# Side-chain replacements in an antibody Fv modelled against an HxlR-type domain

## The starting interface

The starting design was an antibody Fv placed against the helices and an adjoining loop of a bacterial HTH hxlR-type domain-containing protein. All structures and binding outcomes were computed predictions, not measurements.

Target sequence: MKAEAEKDERLTCEVETTLKVIGGRWKVLIIRELLSGIKRFGELQRALPGITQKMLTQQLREMEEDGIIHRQVYAQIPPKVEYSLTPLGVSLQPILHAMHEWAVKHYYQTNINQKSQVEPI

Starting design: VH: EVKLEESGGGLVQAGGSMKLSCVASGFILSIYTMNWVRQSPEKGLEWVAEIKDKRYNYATHYAESVKGRFSISRDDSRSTVYLQMNNLRAEDTGIYYCTRESPYSANGMVYWGQGTSVTVSS VL: DIVLTQSPASLAVSPGQRATISCRPSESLSPAQALFLNWFQQKPGQPPKLLIYAASSLHSGVPARFTGSGSGTDFSLNIHPMEEDDIAMYFCQQHRNNVITFGGGTKLEIK

The two are predicted to dock like this:
């Protein structure tokens, strides 16, 4: 009982909770777009080559449910729908910046150098 | 270390032309949006132009005060951003800064060069 | 384009006291639009340095004595306690519809 409860607590990770919010290939790219401005659906889709309308719709719904984006509808002709980050969404910015800097410094440049050291056979 | 070095400034007659360069080092230019911002004692800081990277088809945007006269461009293979300035006016006098936006800062101009001075005489 | 009106143009504050700088957009900024309102510090002979992004978020390495706040047409930068190192020009900035504008600046001095 006690050991099983401690094991279950050890499997719970606060970082994993963050990864669930930003996980997958699309959500961090959507955040990047929304950090550059308020965007409409078409603008997001054009900025993300290869994303389908169905996939983008699903990603935006999940991000709205997680509270990191806001969907605003304006009553006009034609109707205008805009997406933006919430304050919670903006608070992810230092995290994503650190992940970007790490990847550029350590993975991208290092992998270029290591390519010449790989022996065939 | 990120470094931006502006050059090409100087004295020019009103109605003349000038081309500024900004050489980037310490990062891969091709994945960043770049801007020119100018500063004068009379007007303070004034955004001039933006150029996005290849993912955004190198889209450009200009302040209304320079639209039609200035052209921003980039050569990612030379890690260089340019500002072509035509039909210069006295009001274009100032220090011109090249800036890099961070893709994960809300339009934050975090990295700036030291600037190059432009003086437009009448 | 949104015009940002800063006040005062110049401000003298004694060390340890509070400095408050106002930035007023010509149009009301929605909560989403306010996320693109930033504050910069510029010391003599240096380029500007980002202090506050998204109206109220502290940029990395900036002391906690700097506070951004506001909404709509009324935004402010607060510095408390004022230190001699804070002598500088301060600018607000916003980005909307692919246009960036700066406020006219506020000179902060020691009283």

Numbering is sequential along each chain, and residues without a VH or VL label belong to the target.

In CDR-H3, VH Tyr104 lay against Arg32, Leu35, Leu96, His97 and His100. VH Tyr32 hydrogen-bonded to His100 and VH Tyr56 to Glu33, while VH Arg55 sat near Arg32. VL Phe36 covered Leu35, Ser36 and Gly37. Each variant was compared with the reference, the best design up to that point.

## The VH loops and CDR-L2

When it came to VH I31G, VH S102A and VL L58R, predicted binding became far worse. No reliable pose emerged. VH Ile31 had only grazed His100 and Val104, VH Ser102 had brushed His97, and VL Leu58 had no steady partner, so these contacts did not explain the loss.

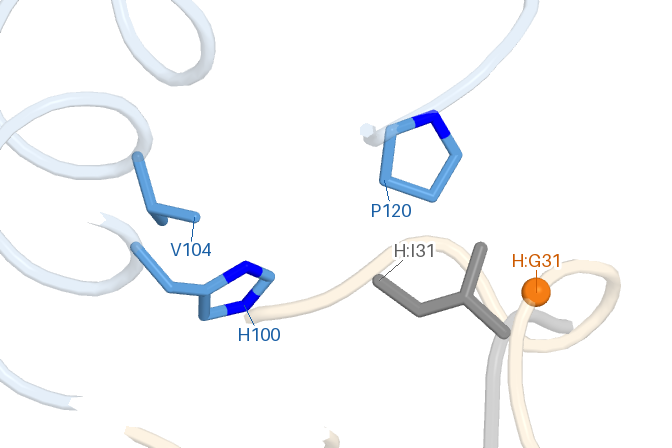
VH I31G near His100 and Val104, with the old side chain in gray, the new one in orange and target residues in blue. The close-ups each come from a single predicted structure, whose polar contacts are dashed; the text goes by what most predictions agree on, which may be fewer bonds.

Adding VH S102A and VL S57N was predicted to make little difference to binding. VH Ala102 brushed His97 as the serine had, suggesting that the hydroxyl contributed little, and VL Asn57 only just reached Val90. Neither replacement was retained.

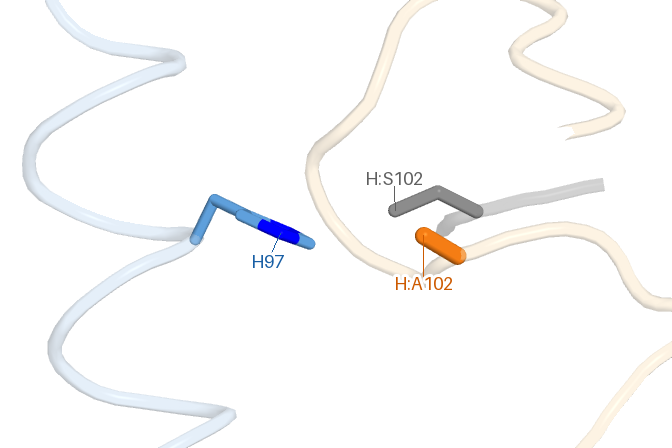
VH S102A beside His97.

With VH R55I and VH S102A, the Fv was expected to bind about as tightly. The isoleucine removed a positive charge near Arg32 and packed on Leu29. The pose shifted, and VH Asp53 formed a salt bridge with Arg32, but CDR-L1 lost its packing on Ile38 and Leu85. These changes may have offset one another, and the reference stood.

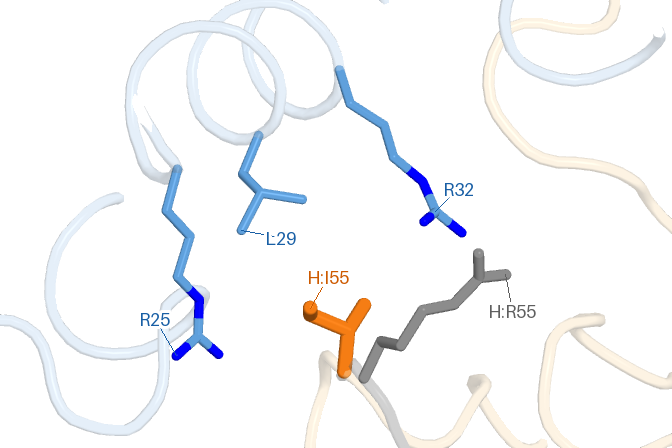
VH R55I near Leu29 and Arg32, with the old binder laid onto the new pose.

## CDR-L1 and the VL framework

Modelling placed VL Q33Y with VL L35I far below the reference. VL Gln33 had skimmed Ile38, and VL Leu35 had rested on Leu85 and Val90. A bulky ring and a branch nearer the backbone may have disturbed the loop's fit, but no dependable pose was available to show this.

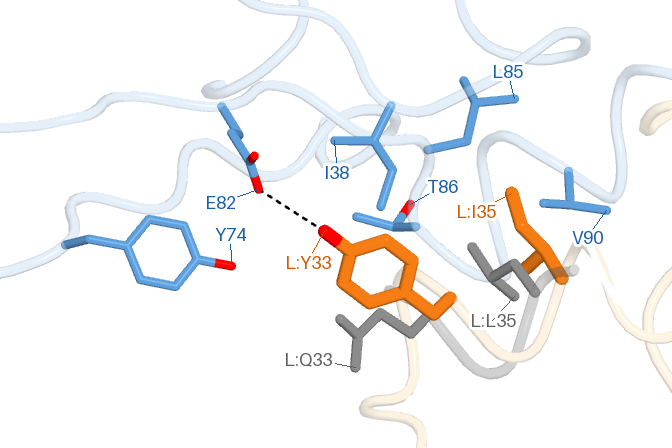
VL L35I and VL Q33Y near Ile38, Leu85 and Val90.

For the VH N107V and VL Y53S variant, predicted affinity fell steeply. VH Asn107 had packed on Ser36, and the framework residue VL Tyr53 on Gln93. Valine lacks the polar amide and serine the ring's reach. Either could have mattered, as the complex could not be modelled with confidence.

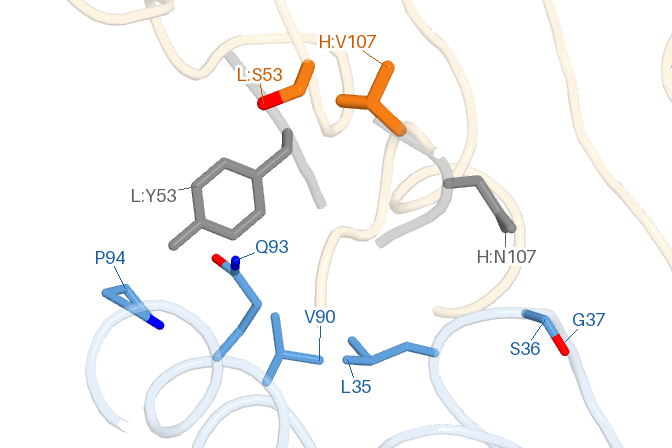
VL Y53S and VH N107V near Ser36 and Gln93.

Where VH Y32K and VL Y53N were made, computed affinity dropped sharply. The pose was again uncertain. These replacements removed the rings that had met His100 and Gln93, respectively. Both small polar substitutes for VL Tyr53 had now accompanied large losses, though neither was tested alone.

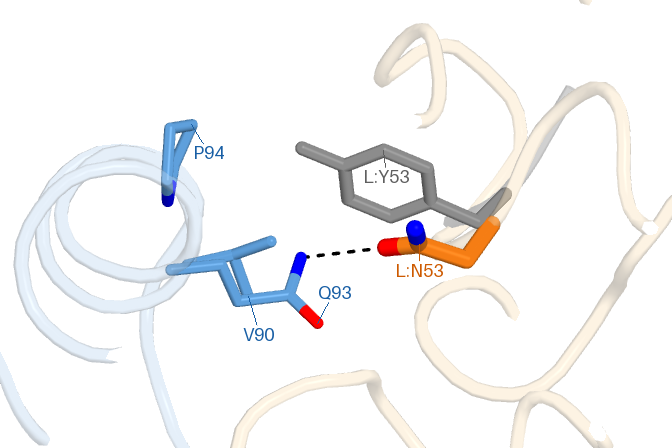
VL Y53N near Val90, Gln93 and Pro94.

## The surface around Arg32 and His100

In the case of VH R55I and VH G108Q, predicted binding improved. The pose shifted, VH Ile55 packed on Leu29, VH Asp53 paired with Arg32, and VH Tyr56 gained Arg32 and Ala47, although some contacts with His100 and Ile38 lapsed. Relief of charge repulsion plausibly helped, yet R55I had brought no gain alongside S102A. VH Gln108 had no steady target contact, so any contribution from it was probably indirect. This variant became the reference.

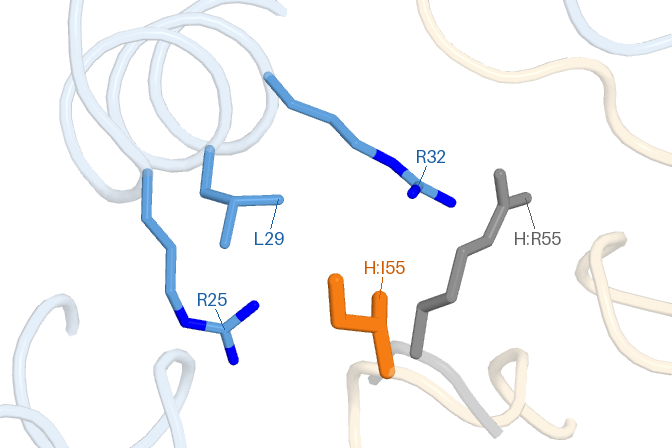
VH R55I beside Leu29 and Arg32, with the old binder superimposed on the new pose.

Introducing VH Y32L, VH K52Q and VH Y104I was predicted to make binding much weaker. No convincing pose was found. In the reference, VH Tyr104 packed on Val28, Arg32, Leu96 and His97 and hydrogen-bonded to the Val28 backbone, a combination isoleucine cannot reproduce. The ring of VH Tyr32 on His100 was also removed, whereas VH Lys52 had only grazed Glu33.

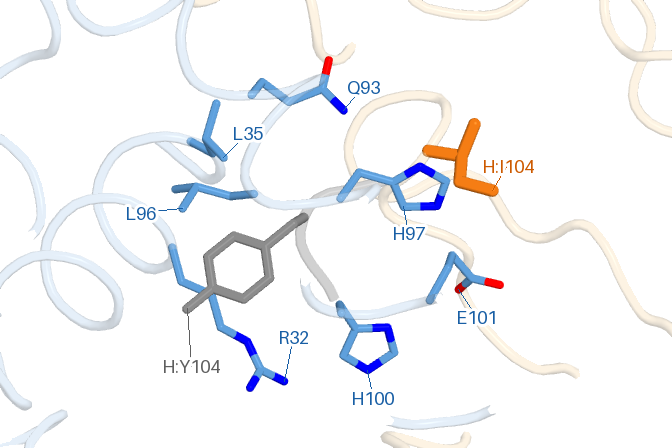
VH Y104I among Arg32, Leu96 and His97, with the variant laid onto the earlier design's pose.

With VH I31G, VH S102A and VH N107T, the Fv was expected to bind more tightly. Position 31 of VH exchanged packing on Tyr108 for a backbone hydrogen bond to His100, and neighbouring VH Tyr32 gained a hydrogen bond to Glu101 and packing on Val104. VH Ala102 lightly touched His97 and Glu101, while VH Thr107 had no steady partner. Glycine may have let CDR-H1 settle closer to the helix. However, I31G and S102A had fared very poorly with VL L58R in the starting design, so any benefit depended on context. All three replacements were carried forward.

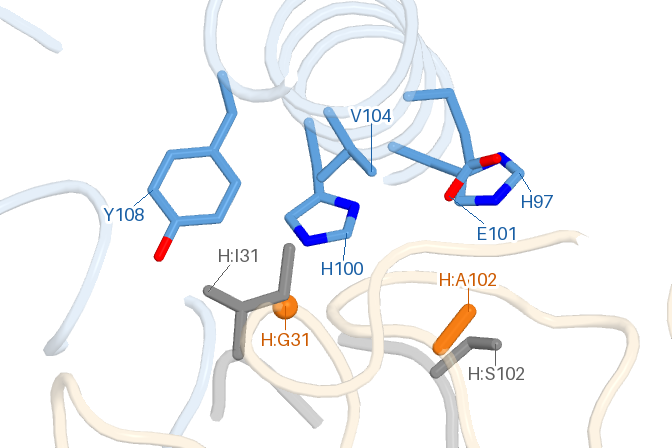
VH I31G and VH S102A near His97, His100, Glu101 and Val104.

## The aromatic positions of VH

The calculations put VH Y56W with VL N97Y far below the reference. The tryptophan reached additionally to Leu29 and Leu48 but lost the tyrosine's hydrogen bond to Glu33. VL Tyr97 contacted Ile38 and Glu82, giving up the backbone hydrogen bond between VL Asn97 and Ser36. Broader packing apparently did not compensate for the original polar contacts.

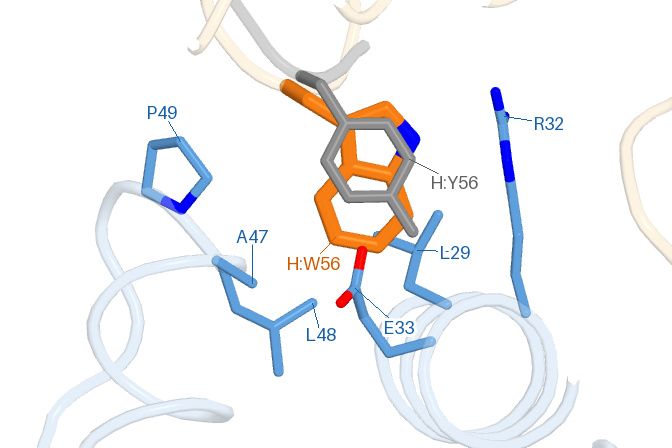
VH Y56W near Leu29, Arg32, Glu33 and Ala47.

For the variant carrying VH G31N, VH Y32L and VH Y104D, predicted affinity fell markedly. It had no reliable pose. Aspartate put a short, charged side chain where a ring had packed on Val28 and Leu96, probably a poor match despite nearby Arg32. The other replacements altered the CDR-H1 residues that held His100, Glu101 and Val104.

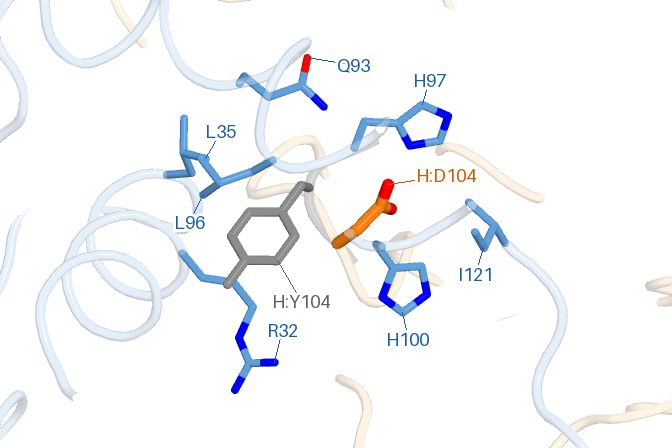
VH Y104D near Arg32, Leu96 and His97.

Where VH A102Y and VH Y104M were made, modelled affinity declined greatly. VH Tyr102 packed on and hydrogen-bonded to His97. VH Met104 kept Val28, Arg32 and Leu96 but lost His97 and the hydrogen bonds to Val28 and Gln93, and the pose shifted. Hydrophobic bulk alone may have been insufficient there, or the added ring may have displaced the loop.

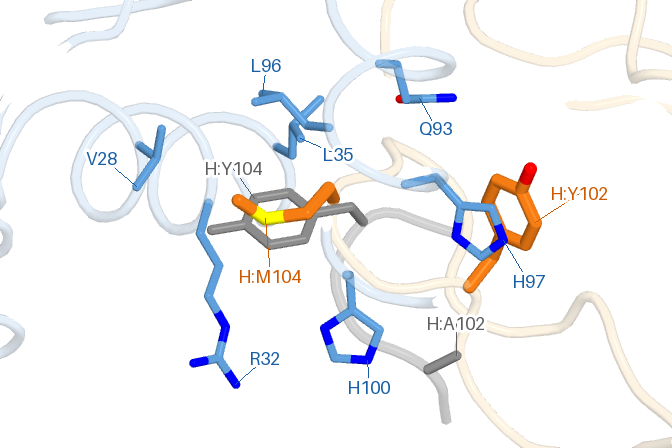
VH Y104M and VH A102Y among Val28, Arg32, Leu96 and His97.

## CDR-L1 and the VH contacts with the helices

As for VH I55T and VL S30G, predicted binding got better. VH Thr55 still packed on Leu29, and its smaller, partly polar side chain may have suited a site beside charged Arg32. VL position 30 had no steady contact before or after, although VL Phe36 regained Gly37. The contacts did not establish which replacement mattered, and both entered the reference.

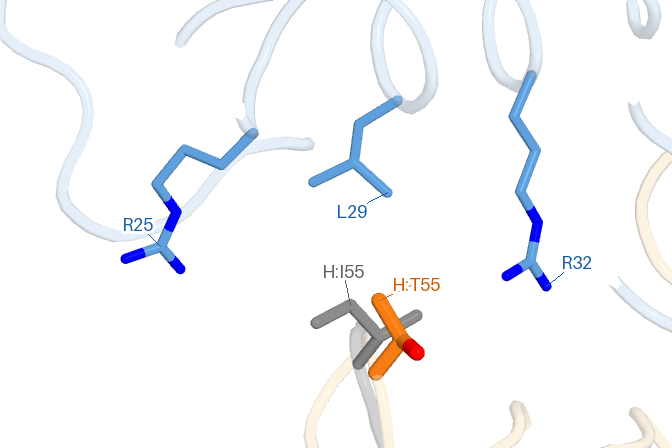
VH I55T beside Leu29 and Arg32.

Adding VH Y32L and VL L35M was expected to weaken binding severely. VL Met35 reached Val90, but VH Leu32 kept none of the tyrosine's contacts with His100, Glu101 and Val104. The pose shifted and VH Gly31 lost its bond to His100, suggesting that the tyrosine had helped to position CDR-H1.

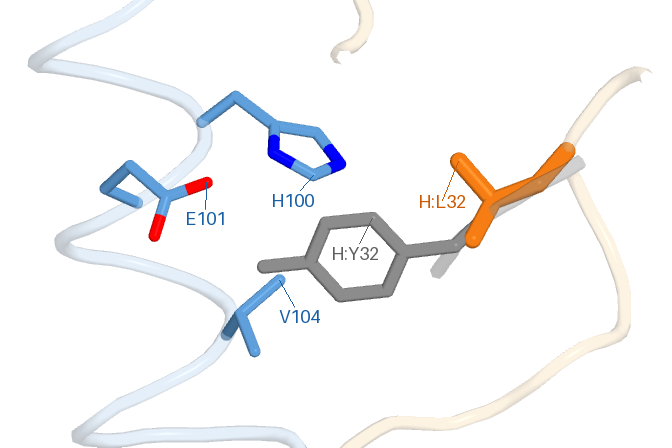
VH Y32L near His100, Glu101 and Val104.

With VH Y104Q and VH S105E, the Fv was predicted to bind far less tightly. No credible pose resulted. Glutamine can form hydrogen bonds but lacks the broad ring that lay among Val28, Arg32, Leu96 and His97. Glutamate also added length and charge where VH Ser105 had fitted against His97.

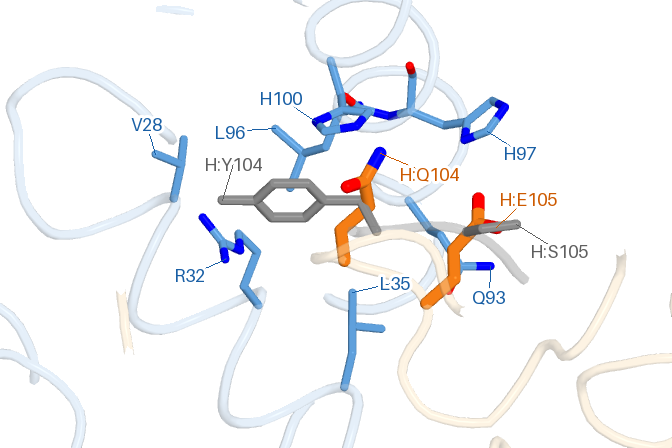
VH Y104Q and VH S105E near Val28, Arg32, Leu96 and His97.

Modelling ranked VH Y32S with VH Y56N far beneath the reference. VH Ser32 made no steady contact, and VH Asn56 merely skimmed Glu33 and Ala47. In the shifted pose, the salt bridge between VH Asp53 and Arg32 broke, and VH Lys52 approached the like-charged Lys39. Short polar side chains seemed unable to stand in for this pair of tyrosines.

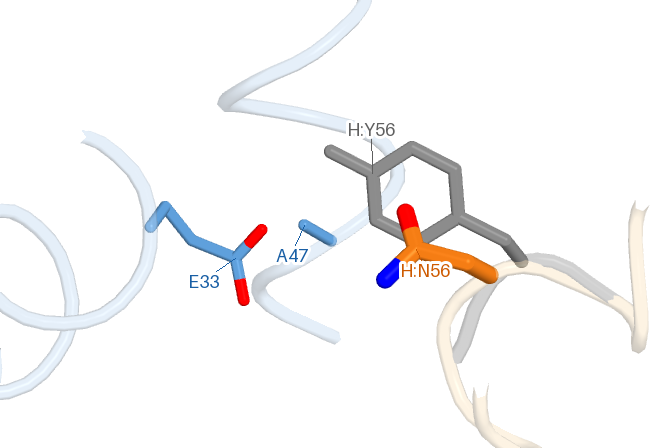
VH Y56N near Glu33 and Ala47, with the old binder laid onto the new pose.

## The resulting interface

The best design was the reference established by VH I55T and VL S30G. Relative to the start, it carried VH I31G, R55T, S102A, N107T and G108Q, together with VL S30G. Its predicted binding was far better, and its interface was modelled with confidence.

Final design: VH: EVKLEESGGGLVQAGGSMKLSCVASGFILSGYTMNWVRQSPEKGLEWVAEIKDKTYNYATHYAESVKGRFSISRDDSRSTVYLQMNNLRAEDTGIYYCTREAPYSATQMVYWGQGTSVTVSS VL: DIVLTQSPASLAVSPGQRATISCRPSESLGPAQALFLNWFQQKPGQPPKLLIYAASSLHSGVPARFTGSGSGTDFSLNIHPMEEDDIAMYFCQQHRNNVITFGGGTKLEIK

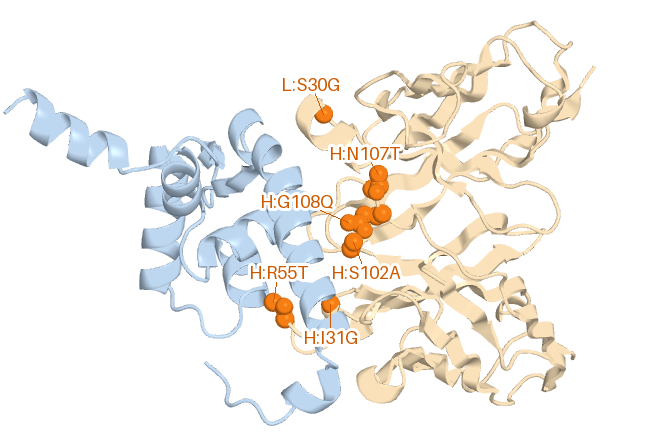
The final complex, with the target in pale blue, the binder in pale orange and side chains that differ from the start as orange spheres.

The predictions favored tyrosines that both packed and hydrogen-bonded to the target's helices: VH Tyr104 among Val28, Arg32, Leu96 and His97, VH Tyr32 at His100, Glu101 and Val104, and VH Tyr56 at Arg32 and Glu33. Every variant replacing one of these, or VL Tyr53, fared far worse, although each also carried other replacements.

Around Arg32, the favored arrangement was an acidic partner, VH Asp53, with an uncharged residue at VH 55 resting on Leu29. Small residues at VH 31, 102 and 105 accompanied the best fit along His97 and His100. Hydrophobic VH Ile28 covered Val104, Tyr107 and Tyr108, while VL Gln33, Phe36 and Asn97 held the stretch from Leu35 to Lys39. On these predictions, a binder should avoid positive charge beside Arg32, and should not trade the tyrosines' combined packing and hydrogen bonding for bulk or polarity alone.